# Fitting a nanobody to Treponema dihydrofolate reductase

This site on Treponema dihydrofolate reductase posed a mixed chemical problem. Leucine, isoleucine and phenylalanine offered greasy surface, but around them lay charged side chains and loop backbone able to form hydrogen bonds. A binder had to cover the first without stranding the polar groups.

Target sequence: MIALIAARSKNNVIGKNGRLPWNIPEDLKRFKKLTDGNTVIMGRKTFEDIGAPLVNRFNIVLSRTKKIKTENCITAENFSEALKKAASSDVFIIGGEAVFREALPIVDIMYITEIDAEYSGDTYFPQFELTEFERTEGHKIDTPVPYRYVTYIKKIKIL

Starting nanobody: QVQLQESGGGLVQAGGSLRLSCAASGRTSSTNFMGWFRQAPGTEREFVAAIRLSGGKTYYADSVKGRFTISIDKAKNTVYLQMNSLKPEDTAVYYCAAGESLRWLNSSEYWGQGTQVTVSS

Predicted starting complex, target first:
Amino acid sequence: MIALIAARSKNNVIGKNGRLPWNIPEDLKRFKKLTDGNTVIMGRKTFEDIGAPLVNRFNIVLSRTKKIKTENCITAENFSEALKKAASSDVFIIGGEAVFREALPIVDIMYITEIDAEYSGDTYFPQFELTEFERTEGHKIDTPVPYRYVTYIKKIKIL
Amino acid sequence: QVQLQESGGGLVQAGGSLRLSCAASGRTSSTNFMGWFRQAPGTEREFVAAIRLSGGKTYYADSVKGRFTISIDKAKNTVYLQMNSLKPEDTAVYYCAAGESLRWLNSSEYWGQGTQVTVSS
């Protein structure tokens, strides 16, 4: 299963200066729970912003120029290579903006935290065709920062 | 579990210096970064500085570059923030945070209780 996992604001922000502009510790816990023991795929800038390979996950960094080959982190030149090198049946695409845009045609499911507040930012979740997905939303979580967990499942094409 | 205790805050005149300490206990293998955030009344908590525990790479907000230095004493499991050339706009509660990644440090589960820094003009 090819999954995408992200958090976005009401105005579609996913980051500012390489960091999240919000403080939602429960969302980080959910991210860890969903991705733990699995393969994560990310762009080079996102890897640099994270600052180290994610623990207990097999990390694949998309780059044509950087080479990494360690027990828990490798580089791949493109998505096709990354998917072949995945260490698990479930694969999570974790960003950034360009990698999400490239992944949209191939994802089976998207786990998106939708934050009901606007933020200033410099990176955005790409536009996508909502009619291609079944949208299921959870209940609103009222914290200092209101949000809900939303799942988008790719529709099966019926001819 | 990680527990964090800040110290070293206080009142200082503009142009002065303070050194903040953050002592860590219960550190896990997934704790790769420690850092400092600050919050003035009526504002959002903002990033100040961070250090990668492996290799010691440092990161600074533009507003503090050249004035603040983050460092670590691995023997004491303690991170320091040396704050020089302090300005009234540096007045805030300073919080220590610890987490797996720099990107998500501001959403970390592990925070200290905060230490007040007040810079008078």
């Amino acid at each position: 299963m090819i999954a995408l996992i992200a958090a976005r604001s009401k105005n579609n922000v996913i980051g500012k200066n390489g960091r999240l502009p919000w403080n939602i510790p429960e969302d980080l816990k959910r991210f860890k729970k969903l991705t733990d023991g699995n393969t994560v795929i990310m762009g080079r800038k996102t890897f640099e912003d994270i600052g180290a390979p994610l623990v207990n996950r097999f990390n694949i960094v998309l780059s044509r120029t950087k080479k990494i080959k360690t027990e828990n982190c490798i580089t791949a030149e493109n998505f096709s290579e990354a998917l072949k090198k995945a260490a698990s049946s479930d694969v999570f695409i974790i960003g950034g903006e360009a990698v999400f845009r490239e992944a949209l045609p191939i994802v089976d499911i998207m786990y998106i935290t939708e934050i009901d507040a606007e933020y200033s930012g410099d990176t955005y979740f790409p536009q996508f065709e909502l009619t291609e997905f079944e949208r299921t939303e959870g209940h609103k979580i009222d914290t200092p920062v209101p949000y809900r967990y939303v799942t988008y499942i790719k529709k099966i094409k019926i001819l | 579990q990680v527990q964090l205790q800040e110290s070293g805050g206080g009142l200082v005149q503009a142009g002065g210096s303070l050194r903040l300490s953050c002592a860590a206990s219960g550190r896990t293998s997934s704790t790769n970064f420690m850092g400092w955030f600050r919050q003035a009344p009526g504002t959002e908590r903002e990033f100040v500085a961070a250090i990668r525990l492996s290799g010691g790479k440092t990161y600074y907000a533009d507003s503090v570059k050249g004035r603040f230095t983050i460092s670590i004493d691995k023997a004491k499991n303690t991170v320091y923030l040396q704050m020089n050339s302090l300005k009234p706009e540096d007045t805030a509660v300073y919080y220590c945070a610890a987490g797996e990644s720099l990107r998500w440090l501001n959403s970390s589960e592990y925070w200290g209780q905060g230490t007040q820094v007040t810079v008078s003009s």

Numbering runs sequentially along each chain, not by an antibody scheme. All structures and binding effects here were computed, and would need experiments to confirm them. Each round made one substitution in the reference, the best design up to that point.

## Round 1: N106→L

The nanobody's N106, in CDR3, hydrogen-bonded to the backbone of target W22. The thing to know about N106→L is that it was predicted to leave binding about the same, so the reference stood. Leucine lay against target N23, and binder R103 gained packing on target L20, perhaps offsetting the lost bond.

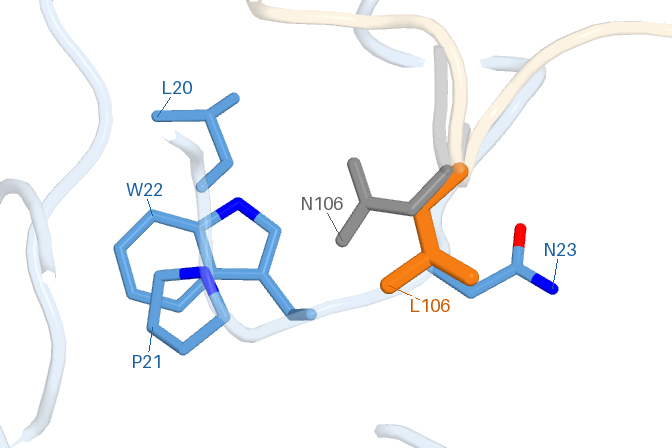
N106→L near target L20, P21, W22 and N23, with the old side chain gray, the new one orange and the target blue. Only one of the repeated predictions is pictured each time, with dashes for its possible hydrogen bonds; the description keeps to bonds found in a majority of the models.

## Round 2: W104→Y

In CDR3, W104 rested against target L20, L28, F31, I50 and L54. Engineered into the reference, W104→Y tightened predicted binding and was carried forward. Tyrosine kept all but the L54 contact, and binder N106 gained a backbone hydrogen bond to target N23. The smaller ring may have sat more comfortably in this hydrophobic pocket.

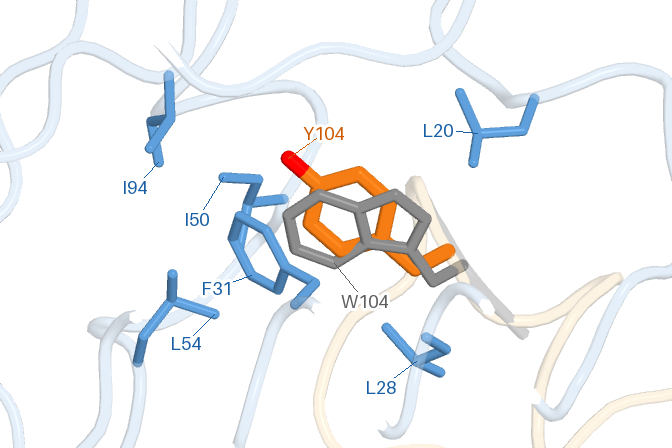
W104→Y among target L20, L28, F31, I50 and L54.

## Round 3: L105→F

L105 of CDR3 had no lasting contact with the target. The L105→F variant's affinity was estimated to be lower than the reference's. Phenylalanine found no partner either. Binder R103 lost its hydrogen bond to target G18, while N106 traded its bonds to target W22 and N23 for one to L20, suggesting that the ring disturbed the loop.

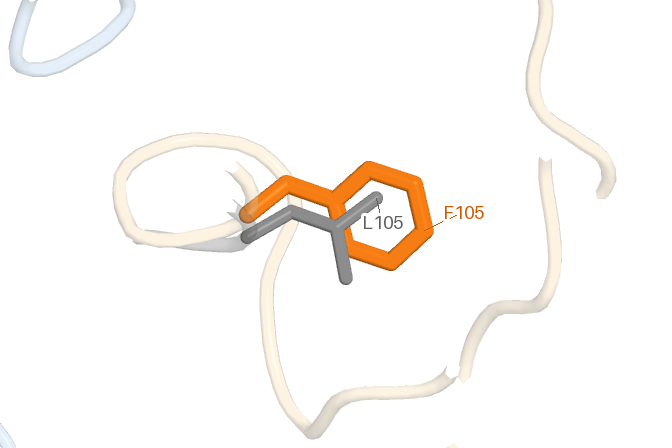
L105→F, with no target residue close enough to draw.

## Round 4: S101→A

S101, also in CDR3, sat against target I50. The point about S101→A is that it strengthened the modelled interaction, so it joined Y104 in the reference. Alanine made the same contact. Removing a hydroxyl beside a greasy side chain plausibly lowered the cost of shedding water.

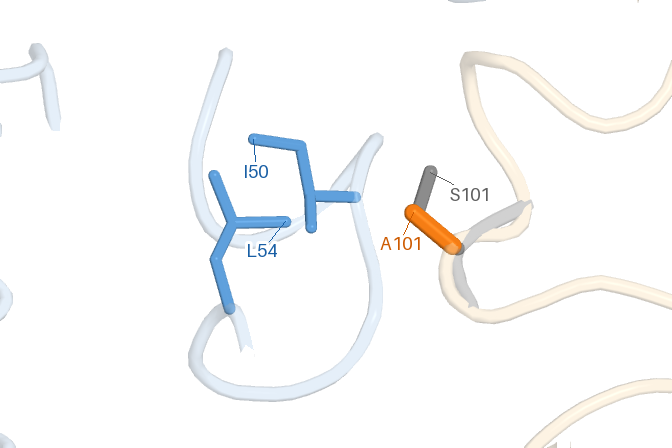
S101→A beside target I50 and L54.

## Round 5: R103→M

CDR3's R103 hydrogen-bonded to the backbone of target I14 and G18, paired its own backbone with L20 and D49, and leaned on D49 and I50. Built into the reference, R103→M greatly loosened predicted binding. Methionine kept the packing but only the D49 backbone bond, and binder N106 lost its bonds to target W22 and N23. A thioether probably could not replace arginine's charged, hydrogen-donating tip.

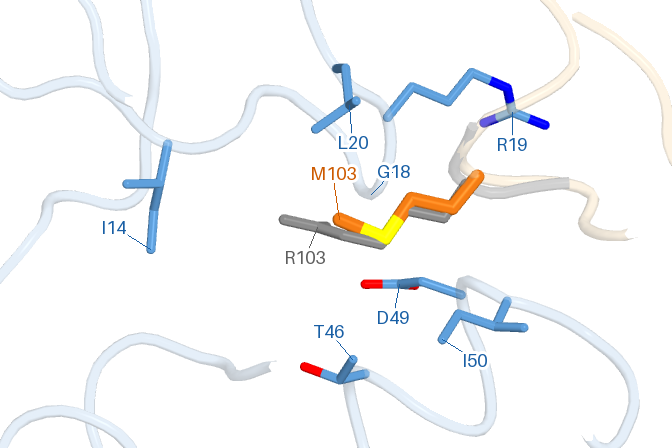
R103→M near target I14, G18, L20, D49 and I50.

## Round 6: S108→N

S108 in CDR3 only grazed target N23, P25 and L28. Affinity with S108→N was estimated to fall below the reference's. Asparagine grazed the same residues, while binder N106 lost its bond to target N23. These small changes did not clearly explain the decline.

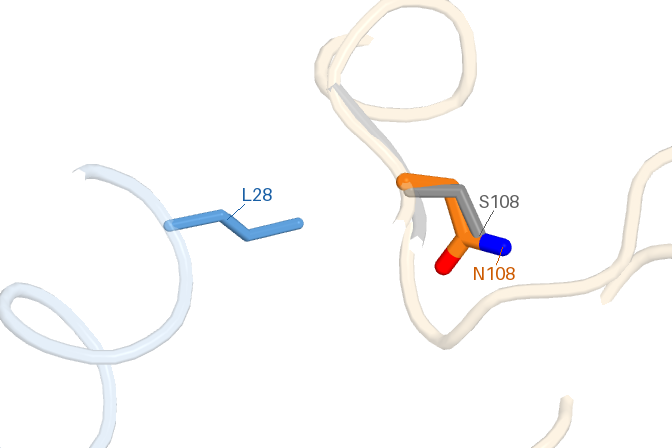
S108→N beside target L28.

## Round 7: Y104→E

The binder's Y104 nestled among target L20, L28, F31 and I50. What matters about Y104→E is that it severely weakened the computed interaction. Glutamate retained only L28, and binder R103 lost its bond to target I14. The likely cost was replacing a well-packed ring with a charge in hydrophobic surroundings.

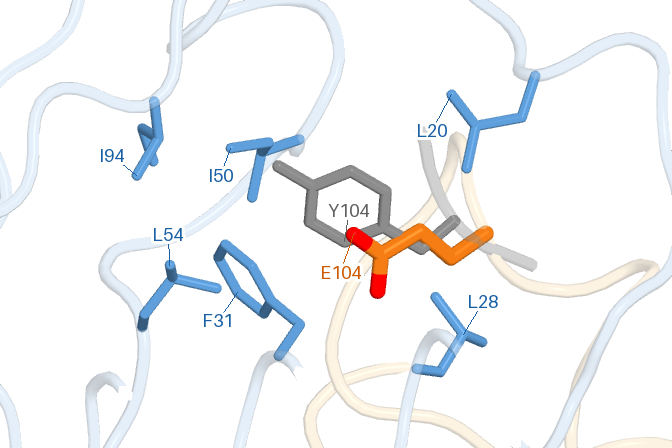
Y104→E among target L20, L28, F31 and I50.

## Round 8: S107→I

S107 of CDR3 hydrogen-bonded to the backbone of target W22 and I24. Introduced into the reference, S107→I sharply loosened predicted binding. Isoleucine pressed on target N23 and L28 instead, while binder Y104 lost touch with target F31 and I50. Besides lacking a hydroxyl, the branched side chain seemed to displace the loop.

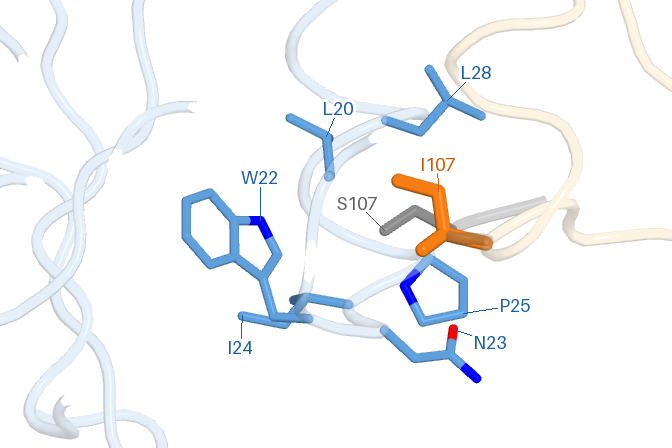
S107→I near target W22, N23, I24 and L28.

## Round 9: R52→H

The nanobody's R52, in CDR2, hydrogen-bonded to the backbone of target G51. The R52→H variant's affinity was estimated to be close to that of the reference, which stayed unchanged. Histidine merely brushed target A52, so the bond to G51 appeared dispensable.

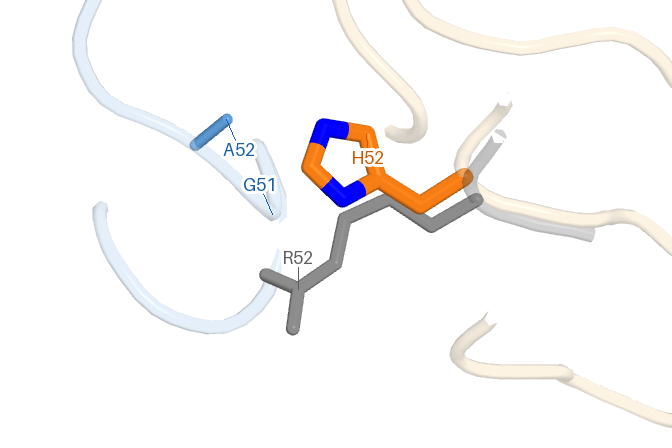
R52→H beside target G51 and A52.

## Round 10: A101→I

Binder A101 touched target I50. The thing to note about A101→I is that it weakened the predicted interaction. Isoleucine also reached target L54, but binder E100 lost its contact with L54 and its bond to target V55, and binder Y104 came off I50. The added bulk apparently crowded its neighbours.

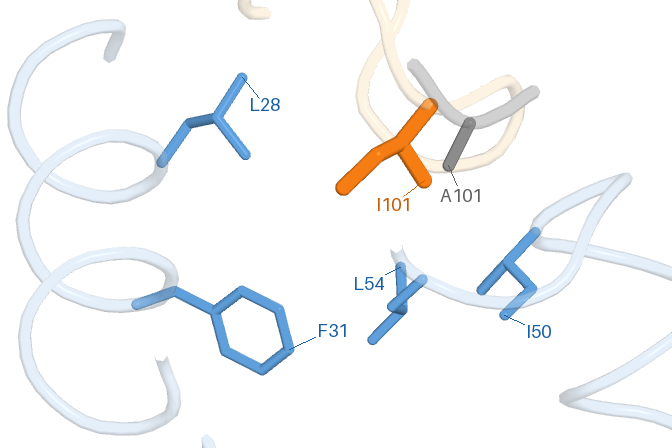
A101→I near target L28, F31, I50 and L54.

## Round 11: R103→L

Binder R103 still bridged target I14, G18 and L20 on one side and D49 and I50 on the other. Placed in the reference, R103→L greatly loosened modelled binding. Leucine kept both backbone pairings and packed against target R19, L20, D49 and I50, but the bonds to I14 and G18 vanished. As with methionine, nonpolar contact seemed a poor substitute for the guanidinium group.

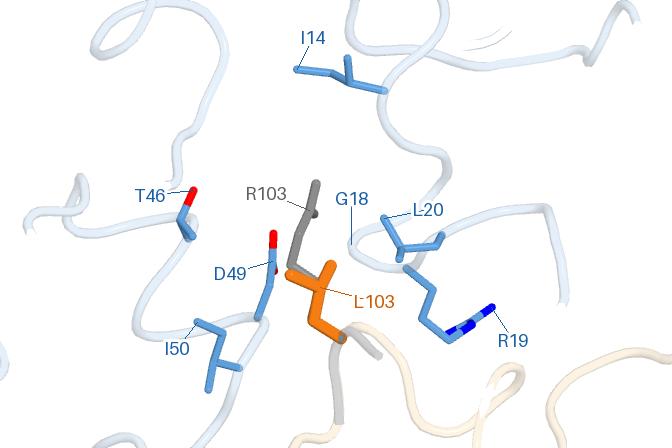
R103→L among target I14, G18, R19, L20, D49 and I50.

## Round 12: S107→G

Binder S107 held the backbone of target W22 and I24. The S107→G variant was estimated to have lower affinity than the reference. Glycine only skimmed target W22 through P25 and L28, and binder N106 lost its bond to target N23. With both a larger and a smaller replacement faring worse, serine's hydroxyl probably mattered.

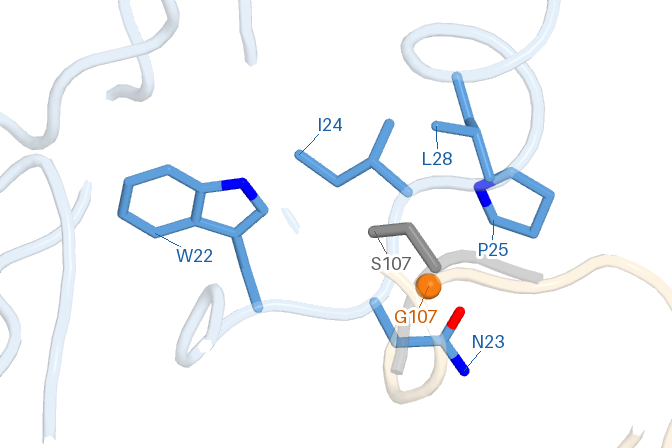
S107→G beside target W22, N23, I24, P25 and L28.

## Round 13: R52→V

Binder R52 still bonded to the backbone of target G51. The point to retain about R52→V is that it markedly weakened the predicted interaction. Valine made no persistent contact, and binder N106 lost its bond to target N23. Histidine had also given up the G51 bond without penalty, so valine's short, branched, nonpolar side chain may have been the trouble.

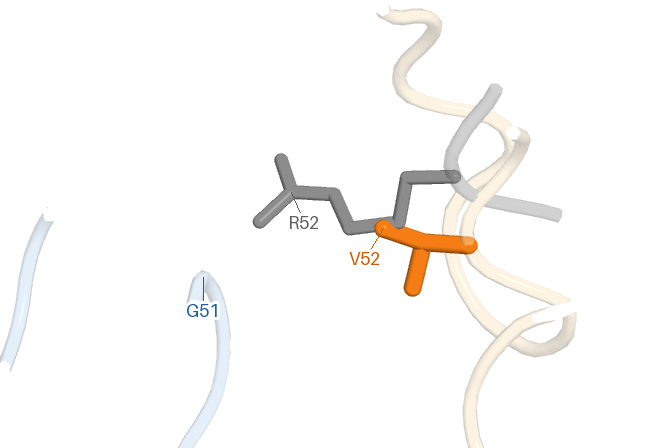
R52→V near target G51.

## Round 14: F33→W

F33, in CDR1, lay against target G51. Engineered into the reference, F33→W loosened computed binding. Tryptophan touched the same glycine and gained nothing, so the contacts left the decline unexplained.

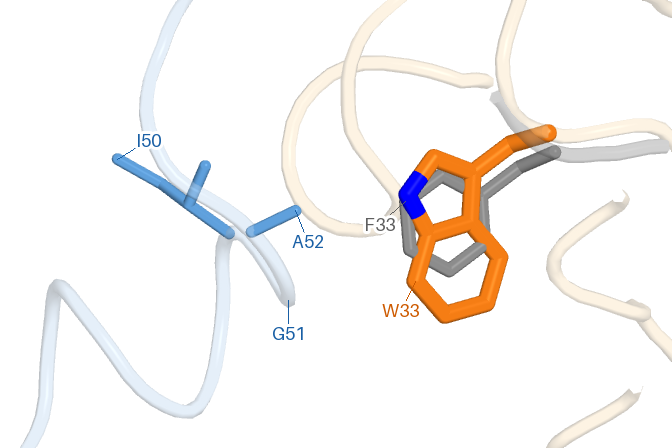
F33→W near target I50, G51 and A52.

## Round 15: N32→Q

CDR1's N32 made only glancing contact with target A52, P53 and V55. Affinity with N32→Q was estimated to exceed the reference's, and the substitution was kept. Glutamine hydrogen-bonded to the backbone of target P53 and packed against V55, its extra methylene probably supplying the reach. Binder S30 gained a bond to target K32, while binder R52 exchanged its G51 bond for packing on target A52, and N106 let go of target N23.

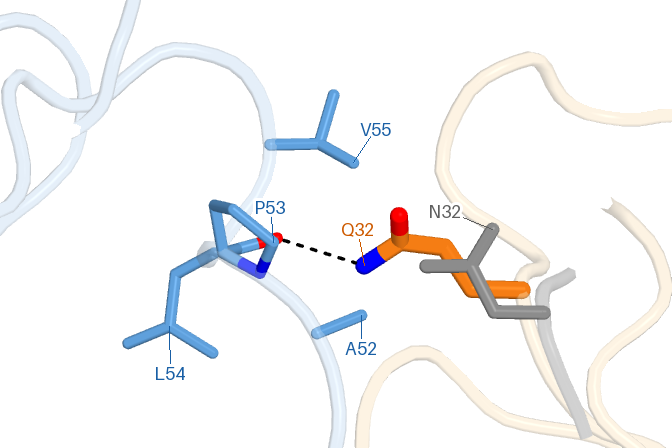
N32→Q beside target A52, P53, L54 and V55.

## Round 16: A101→F

Binder A101 remained tucked against target I50. The thing to know about A101→F is that it greatly weakened the modelled interaction. Phenylalanine spread over target I50, A52, P53 and L54, and CDR3 gained hydrogen bonds elsewhere. However, binder Q32 lost its bond to target P53, and S30 lost target K32 and V55. The ring probably pushed CDR1 aside.

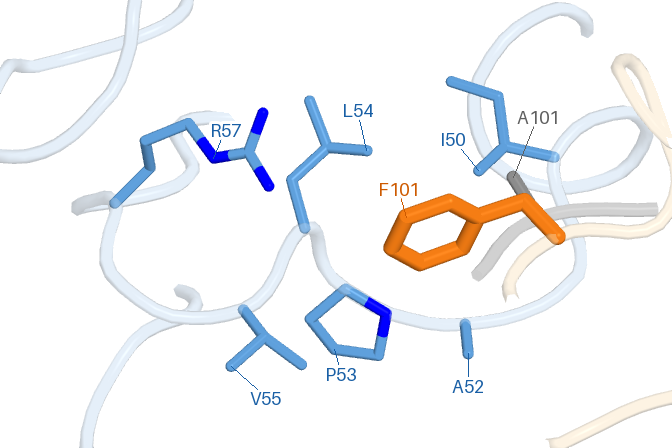
A101→F among target I50, A52, P53 and L54.

## Round 17: S108→A

Binder S108 sat at the fringe of target N23, P25 and L28. Added to the reference, S108→A loosened predicted binding. Alanine grazed P25 and L28, and binder S107 gained packing on target N23. The contacts offered no clear cause, though serine may have helped shape the loop.

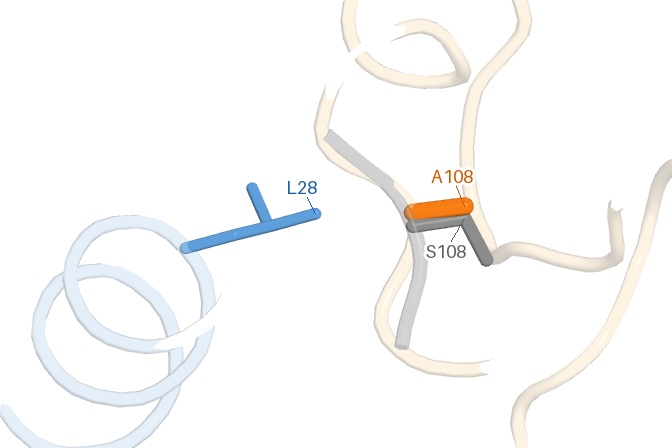
S108→A beside target L28.

## The resulting design

The best design carried N32→Q + S101→A + W104→Y. It had a confidently modelled interface and was predicted to bind far better than the starting nanobody.

Final sequence: QVQLQESGGGLVQAGGSLRLSCAASGRTSSTQFMGWFRQAPGTEREFVAAIRLSGGKTYYADSVKGRFTISIDKAKNTVYLQMNSLKPEDTAVYYCAAGEALRYLNSSEYWGQGTQVTVSS

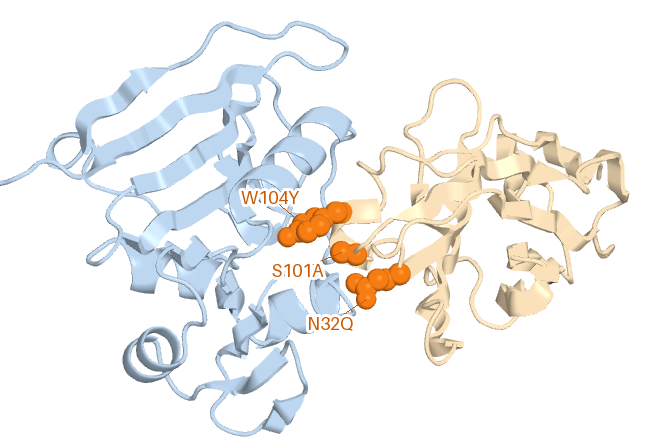
The whole final complex, with the target pale blue, the binder pale orange and side chains differing from the start as orange spheres.

## What this target wants from a binder

The predictions favored an interface carried by CDR3. Binder position 103 called for arginine, reaching the backbone of target I14 and forming a salt bridge with D49. Position 104 suited an aromatic ring among target L20, L28, F31 and I50, with tyrosine ahead of tryptophan. Position 101 preferred a small nonpolar side chain against target I50, and 107 a serine bonded to the backbone of target W22 and I24. In CDR1, glutamine at 32 reached target P53 and V55.

Binder E100 and E109 formed salt bridges with target R57 and K29 respectively, but neither was varied, so their importance remained untested. Position 106 tolerated leucine, and 52 tolerated histidine.

The predictions argued against nonpolar replacements at binder position 103, a carboxylate at 104, bulk at 101, loss of the hydroxyl at 107, valine at 52 and tryptophan at 33. They also favored leaving binder L105 and S108 alone, although these made little or no contact. Extra contacts did not guarantee a better prediction, especially when they displaced those of neighbouring residues.